The target is an archaeal KEOPS complex subunit, or possibly one domain of it.

Target sequence: MKVKEVKAVIELKVPCPEVVFSSINPEIREPPTDRYTGKLKKDKGKVTFEFKAKDLVAFRAAINAYIRWVRSICEIYDIYLKEGLK

Starting binder sequence: NKEDEKKEAIIEEKVALFARLFPGSDAEIIVIPRPKSLTVILILNMKVGGLEIPVRIEVEPLFENAEDGEGVPPRTRVYRVHFPSEDDQ

Here is the predicted structure of the unmutated complex.
Amino acid sequence: MKVKEVKAVIELKVPCPEVVFSSINPEIREPPTDRYTGKLKKDKGKVTFEFKAKDLVAFRAAINAYIRWVRSICEIYDIYLKEGLK
Amino acid sequence: NKEDEKKEAIIEEKVALFARLFPGSDAEIIVIPRPKSLTVILILNMKVGGLEIPVRIEVEPLFENAEDGEGVPPRTRVYRVHFPSEDDQ
Repeated sequence: MKVKEVKAVIELKVPCPEVVFSSINPEIREPPTDRYTGKLKKDKGKVTFEFKAKDLVAFRAAINAYIRWVRSICEIYDIYLKEGLK
Repeated sequence: NKEDEKKEAIIEEKVALFARLFPGSDAEIIVIPRPKSLTVILILNMKVGGLEIPVRIEVEPLFENAEDGEGVPPRTRVYRVHFPSEDDQ
């Protein structure tokens, strides 16, 4: 069975949606490849990445990159909170 | 049960991807049948340091030249899985 395209919606309820959005949105607007296209949205308490990938390989690349970016940003935010809370 | 084995292989492939993304997480996976496709929904809490981040991922692969009902379950299925942690590797 050959995959024509993959649509995905990824919702993350993050404590720092403004920081996550501003950090990642430039990468979403200028993807390094034409193998996927997407939009990042922010709302109160969450960020949403909606994208289409041309195949499963492109899908895996996009979701891996997005989740790694969010983990990194949230990890820094968590460190900031711990230092700010003492 | 060739048809059942094919469906399970497709589901397991998507589960393996999620396991790599979210090691150590407890997840709910919902598979919804669609004409010539299926929708996979993943629900879990991602741990980042002391934070817990609720995650919902919806994926819909669109298949080329698939016949209606081919490779899709007849009903919505719900799986509850634990993804192994990186320490288990």

All structures here are predictions, and every binding outcome is computed from them rather than measured.

## Mutant 1: L51Y

Binder Leu51, in strand 3, rests against target Pro15, Cys74 and Asp78. With tyrosine there, computed binding is about the same. The ring keeps the Pro15 and Asp78 contacts and its hydroxyl hydrogen-bonds to the Cys74 backbone, apparently an even trade. The starting sequence remains the working design.

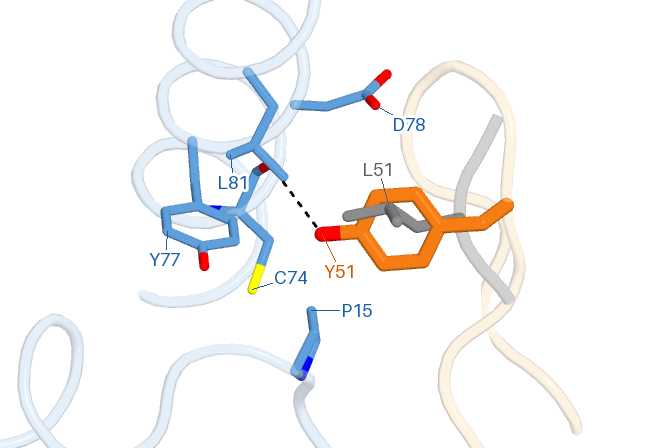
L51Y near target Pro15, Cys74 and Asp78, with the old side chain gray, the new one orange and target residues blue. Dashes in these pictures mark polar contacts in a single prediction; the description keeps to bonds found in a majority of the models.

## Mutant 2: R20N/L21Y/F63H

In binder helix 1, Arg20 has no steady partner, while Leu21 lies against target Ile63, Asn64 and Ile67. Binder Phe63, in strand 3, covers target Met1 and Val3. The combination is computed to be unfavorable and is dropped. Asn20 stays unengaged, Tyr21 loses target Ile67, and His63 loses target Val3. Poorer hydrophobic packing may be responsible, but no single substitution can be blamed.

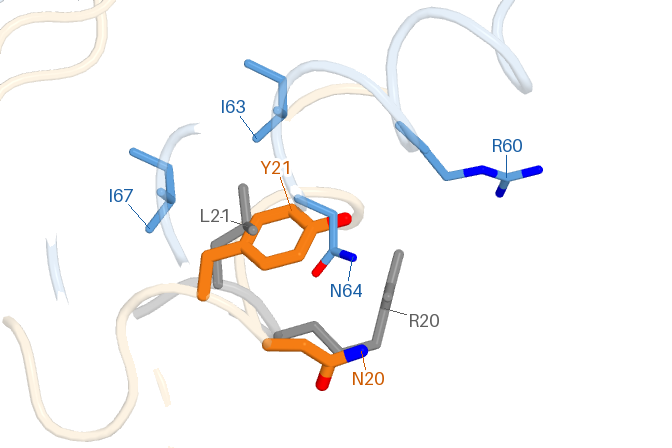
L21Y and R20N with target Arg60, Ile63, Asn64 and Ile67.

## Mutant 3: E64T

Binder Glu64, late in strand 3, touches target Lys2 and pairs with its backbone. Threonine is predicted to be harmless, with no gain to carry forward. It keeps the pairing, which needs no particular side chain, and its added contacts with target Val3 and Lys4 seem to count for little.

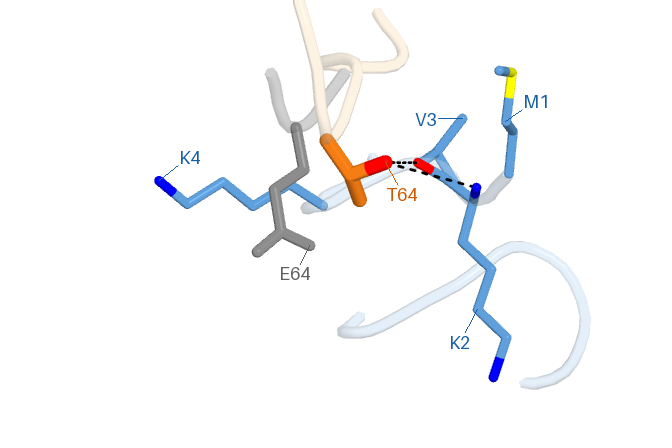
E64T beside target Met1, Lys2, Val3 and Lys4.

## Mutant 4: L51W

Tryptophan replaces binder Leu51 against target Pro15, Cys74 and Asp78. Computed binding holds level, so leucine stays. The indole reaches target Tyr77 and Leu81 but leaves Cys74, which suggests that extra bulk here shifts the packing without improving it.

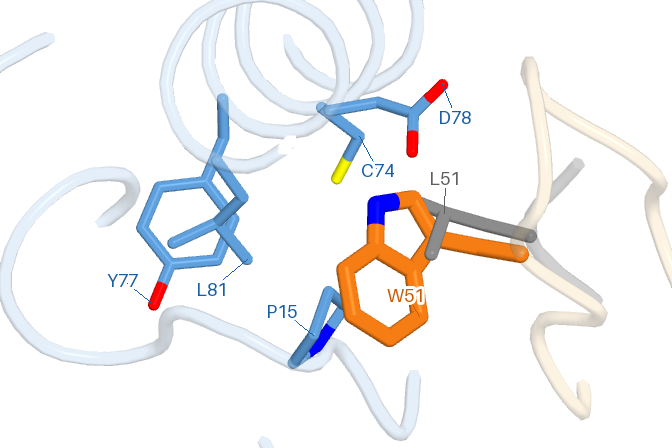
L51W among target Pro15, Cys74, Tyr77, Asp78 and Leu81.

## Mutant 5: K14I/E58R/E64L

Binder Lys14, in helix 1, has no lasting target contact. In strand 3, Glu58 and Glu64 pair with the backbones of target Val9 and Lys2. This mutant is expected to be a stronger binder and becomes the working design.

Ile14 now meets target Leu56, Leu64 adds target Lys4, and the backbone pairing persists. Binder Lys7 also reaches target Met1, and binder Ile10 reaches target Val3 and Leu56. A more hydrophobic face may seat helix 1 better, although the substitutions are not tested separately here.

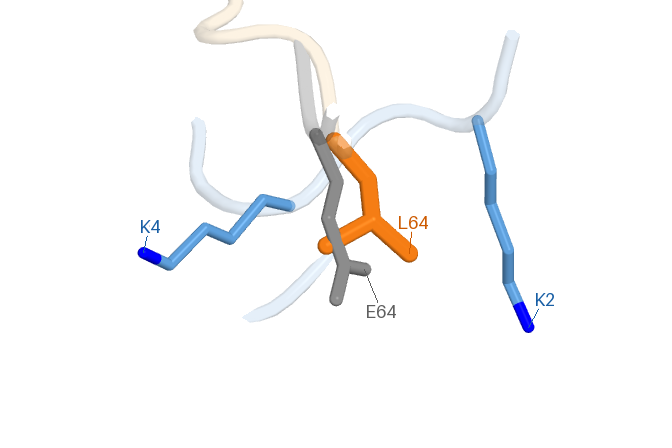
E64L with target Lys2 and Lys4.

## Mutant 6: L17M/L51Y/R58I

Binder Leu17, in helix 1, touches target Phe59, Arg60 and Ile63. Binder Leu51 sits by target Pro15, Cys74 and Asp78, and Arg58 pairs with target Val9. The set is computed to be neutral and is not kept. Met17 trades target Ile63 for Leu56, Tyr51 trades target Cys74 for Tyr77, and Ile58 still pairs, so the packing seems merely redistributed.

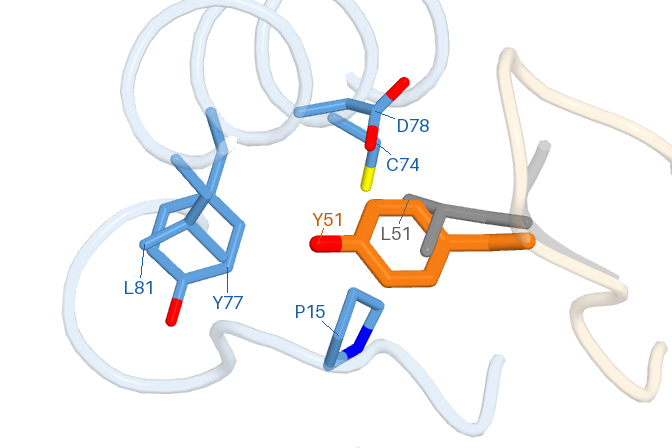
L51Y with target Pro15, Cys74, Tyr77 and Asp78.

## Mutant 7: P61V

Binder Pro61 lies within strand 3 and touches target Val3. Computed binding goes up with valine, which joins the working design. Val61 contacts both Val3 and Val6 of the target, and binder Ala66 gains target Met1. Proline lacks a backbone NH and fits poorly in a regular strand, whereas β-branched valine favors that shape. Better strand geometry and added hydrophobic contact probably both contribute.

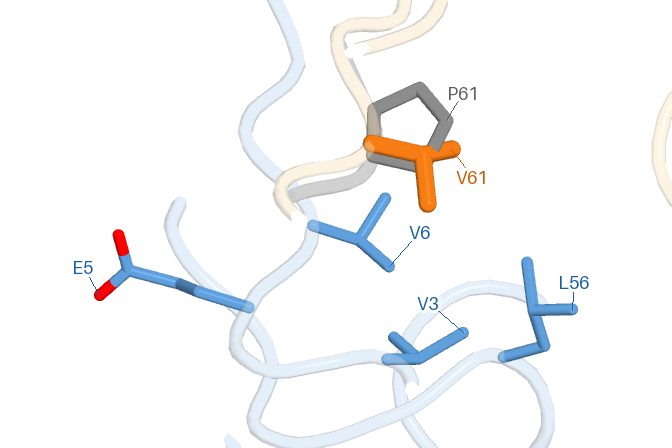
P61V among target Val3, Glu5, Val6 and Leu56.

## Mutant 8: V61I/L62I/L64E

Binder Val61 touches target Val3 and Val6, Leu62 pairs with the backbone of target Lys4 and Glu5, and Leu64 with that of target Lys2. These substitutions are predicted to be harmless but are not adopted. Ile61 keeps valine's partners, as fits another β-branched residue, and Ile62 adds contact with target Lys4 and Lys7. Binder Ile14 loses target Leu56 with no evident net cost.

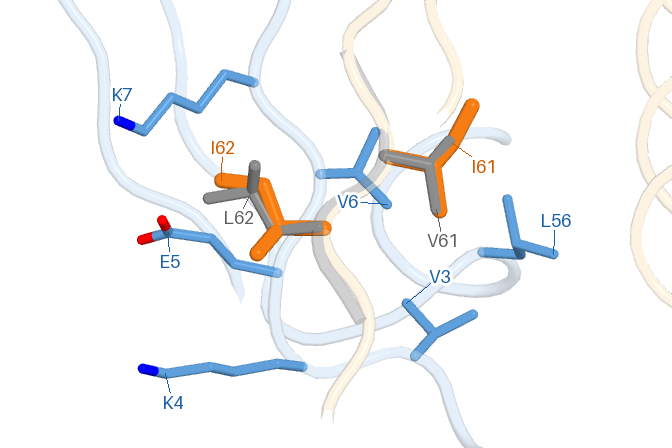
L62I and V61I alongside target Val3 through Lys7 and Leu56.

## Mutant 9: E3R/V48I/E60Q

Binder Glu3, in helix 1, touches target Met1; Val48, in strand 2, meets target Arg71, Cys74 and Glu75; and Glu60 pairs with target Lys7. Computed binding hardly moves, and the working design stands. Arg3 only grazes target Met1, while Ile48 and Gln60 preserve the earlier contacts, which likely explains the tolerance.

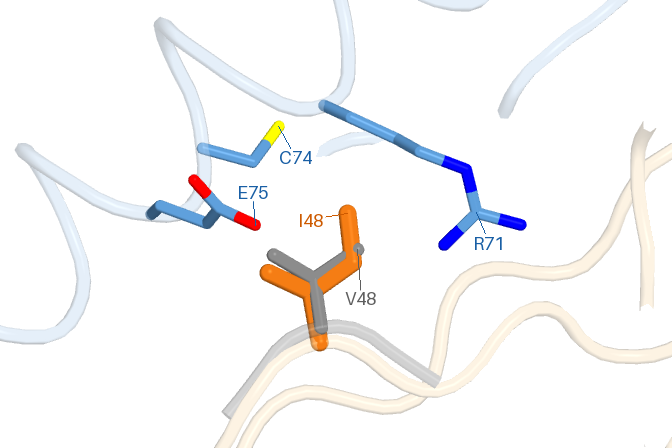
V48I against target Arg71, Cys74 and Glu75.

## Mutant 10: V48N/G49K/L64Q

Binder Val48 contacts target Arg71, Cys74 and Glu75, loop residue Gly49 brushes target Asp78, and Leu64 leans on target Lys4. The mutant is expected to bind about equally well and is set aside. Asn48 retains only target Arg71, but Lys49 picks up target Glu75 and Gln64 adds contact with target Lys2, perhaps compensating.

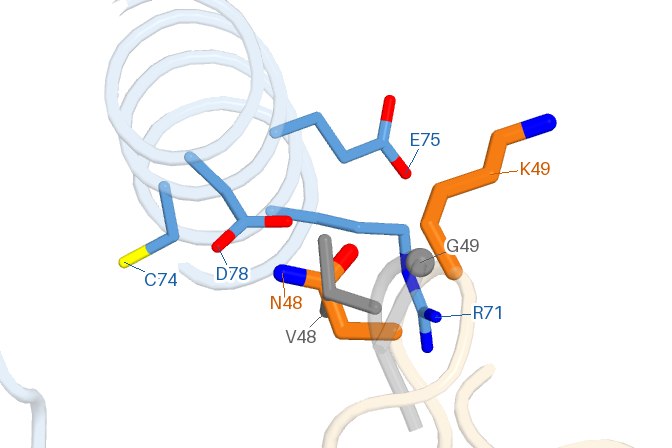
V48N and G49K with target Arg71, Cys74, Glu75 and Asp78.

## Mutant 11: E3D/V59T/L64E

Binder Glu3, Val59 and Leu64 touch target Met1, Phe59 and Lys4, respectively. The substitutions are computed to be neutral and are not retained. All those contacts survive. Threonine has nearly the shape of valine, which may let it fill the same strand 3 position against the aromatic ring.

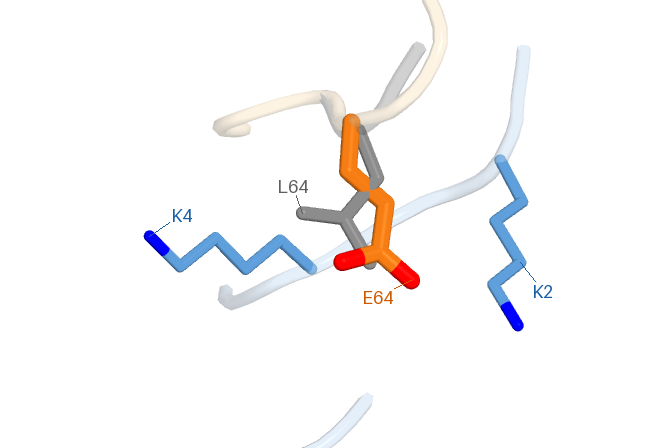
L64E near target Lys2 and Lys4.

## Mutant 12: R58E

Binder Arg58, paired with the backbone of target Val9, reverts to glutamate. The charge reversal is predicted to be harmless, and the working design keeps arginine. Glu58 makes the same backbone pairing. This suggests that the gain in mutant 5 owes more to K14I, E64L or both than to E58R.

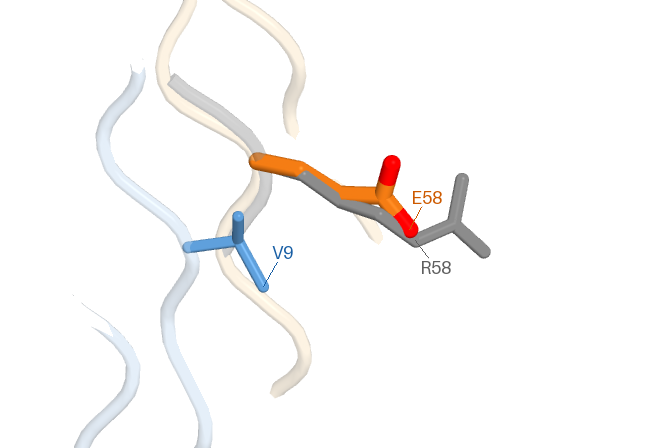
R58E opposite target Val9.

## Mutant 13: F22L

Binder Phe22, in the loop after helix 1, rests on target Ile67. Leucine leaves computed binding much as it is and is not taken up. The smaller side chain only skims target Ile67 and Arg71. New contacts elsewhere, including binder Phe18 with target Ile10, may offset that loss.

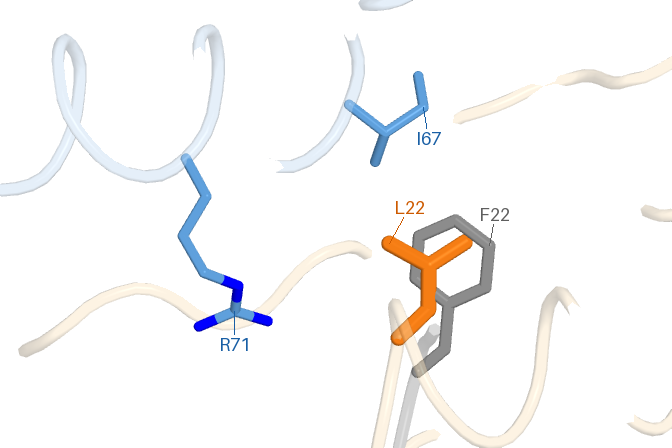
F22L beside target Ile67 and Arg71.

## Mutant 14: E3N/L51I/L62K

Binder Glu3 touches target Met1, Leu51 meets target Pro15, Cys74 and Asp78, and Leu62 pairs with target Lys4 and Glu5. Neither a stronger nor a weaker binder is expected, so nothing carries forward. Ile51 loses target Cys74, and Lys62 brings a like charge near target Lys7. The intact backbone pairing may matter more than this repulsion.

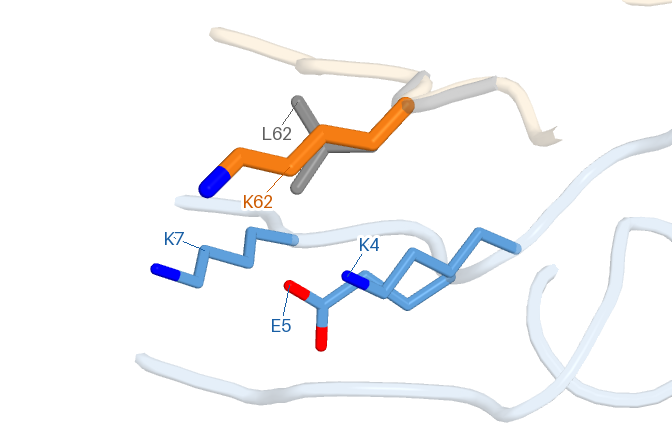
L62K with target Lys4, Glu5 and Lys7.

## Mutant 15: L21D/G50H/L51N

Binder Leu21 lies on target Ile63, Asn64 and Ile67. The backbone of loop residue Gly50 hydrogen-bonds to target Asp78, which binder Leu51 also touches. Computed binding is essentially unchanged, and the mutant is not kept. Asp21 loses target Ile63, His50 grazes target Lys82, and Asn51 takes over hydrogen bonding to Asp78. New packing of binder Phe18 against target Ile10 and Phe59 may make up for the missing leucines.

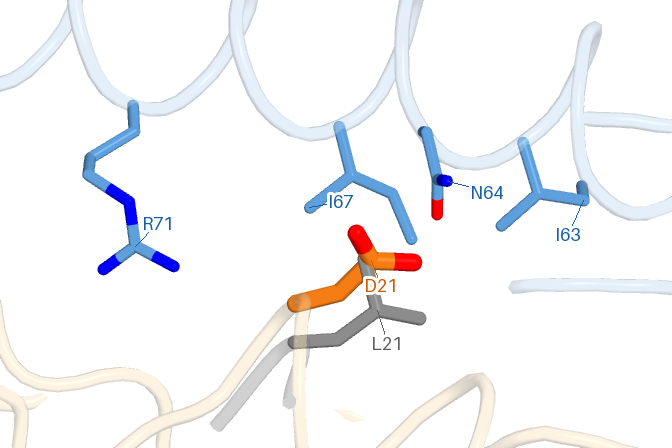
L21D among target Ile63, Asn64, Ile67 and Arg71.

## Mutant 16: L51K/I53V/L64Q

Along binder strand 3, Leu51 touches target Pro15, Cys74 and Asp78; Ile53 touches target Leu12, Val14 and Cys74; and Leu64 touches target Lys4. Together the substitutions are predicted to be harmless, and the working design stays as it is. Lys51 forms a salt bridge with target Asp78, possibly balancing the loss of Cys74 packing and of binder Gly50's hydrogen bond.

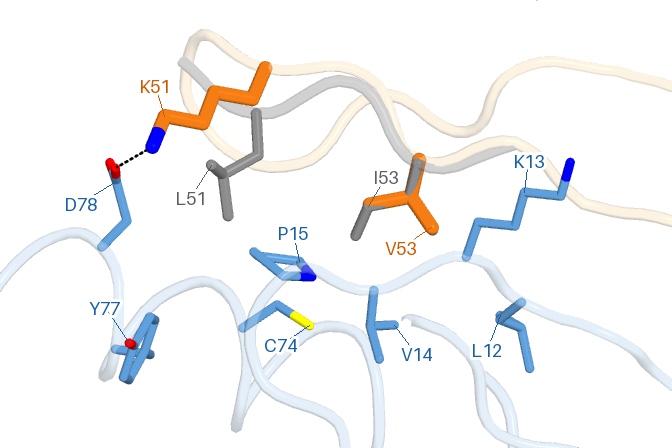
I53V and L51K with target Leu12 through Pro15, Cys74 and Asp78.

## Mutant 17: E13V

Binder Glu13, in helix 1, forms a salt bridge with target Arg60. Valine is computed to be neutral, so glutamate remains. Val13 has no steady target contact. The bridge therefore seems to add little, as is common when water competes for surface charges.

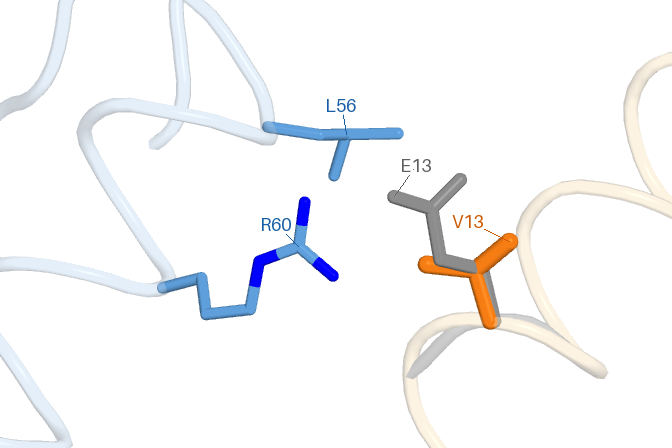
E13V near target Leu56 and Arg60.

## Mutant 18: G50H/I53Y/F63L

Binder Gly50 hydrogen-bonds to target Asp78, Ile53 meets target Leu12, Val14 and Cys74, and Phe63 covers target Met1 and Val3. Predicted binding stays level, and none of the substitutions is adopted. His50 loses the hydrogen bond, Tyr53 exchanges target Leu12 for Pro15, and Leu63 keeps phenylalanine's partners. Hydrophobic character may matter more than exact shape at binder positions 53 and 63.

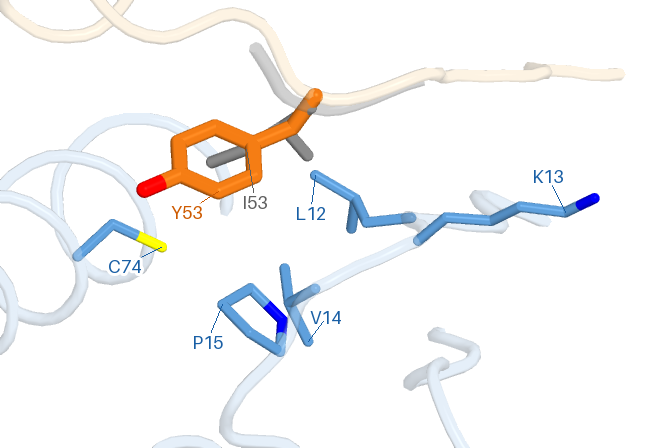
I53Y beside target Leu12 through Pro15 and Cys74.

## Mutant 19: K47R/P54K/R56M

The backbone of binder Lys47, in strand 2, hydrogen-bonds to target Arg71, while Pro54 and Arg56 pair with the backbones of target Lys13 and Glu11. This mutant is expected to bind much like the working design and does not replace it. These bonds all persist, presumably because they use the binder's main chain. Removing this proline brings no evident gain, at least in this combination.

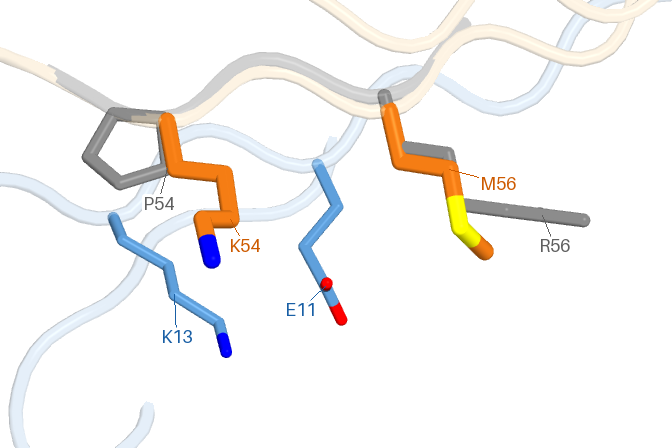
P54K and R56M opposite target Glu11 and Lys13.

## The resulting design

The best design is mutant 7, which carries K14I/E58R/P61V/E64L and is expected to be a far stronger binder than the start. Its interface is predicted with confidence.

Final binder sequence: NKEDEKKEAIIEEIVALFARLFPGSDAEIIVIPRPKSLTVILILNMKVGGLEIPVRIRVEVLFLNAEDGEGVPPRTRVYRVHFPSEDDQ

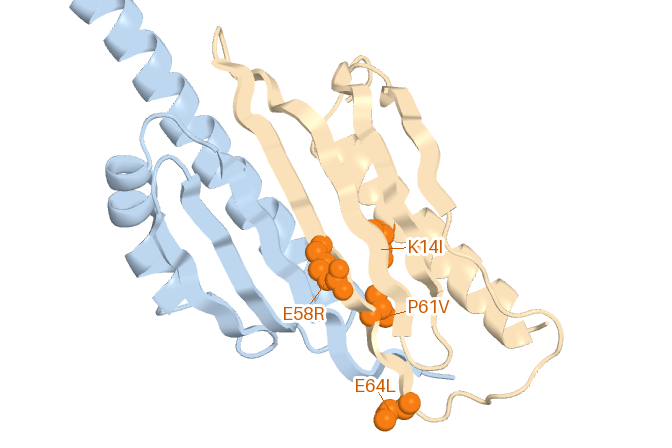
The whole final complex, with the target pale blue, the binder pale orange and side chains that differ from the start as orange spheres.

## What this target wants

The predictions favor a long binder strand, positions 54 to 64, paired backbone to backbone with the target from Lys13 to Lys2. The even-numbered pairing positions accept varied side chains and charges. Between them, hydrophobic binder Val55, Ile57, Val59, Val61 and Phe63 meet target Leu12, Ile10, Phe59, Val6, Val3 and Met1. The clearest preference is at binder position 61, for valine over proline, with isoleucine apparently also acceptable.

The models also favor a hydrophobic face on helix 1, with binder Ile10 and Ile14 against target Leu56, and Leu17 and Leu21 along the target helix from Phe59 to Ile67. The contribution of Ile14 alone is not isolated.

Binder positions 48 to 53 are permissive, and neither larger rings nor a salt bridge to target Asp78 raises computed binding there. The features to avoid are proline at binder position 61 and the R20N/L21Y/F63H combination, which gives up contacts with target Ile67 and Val3.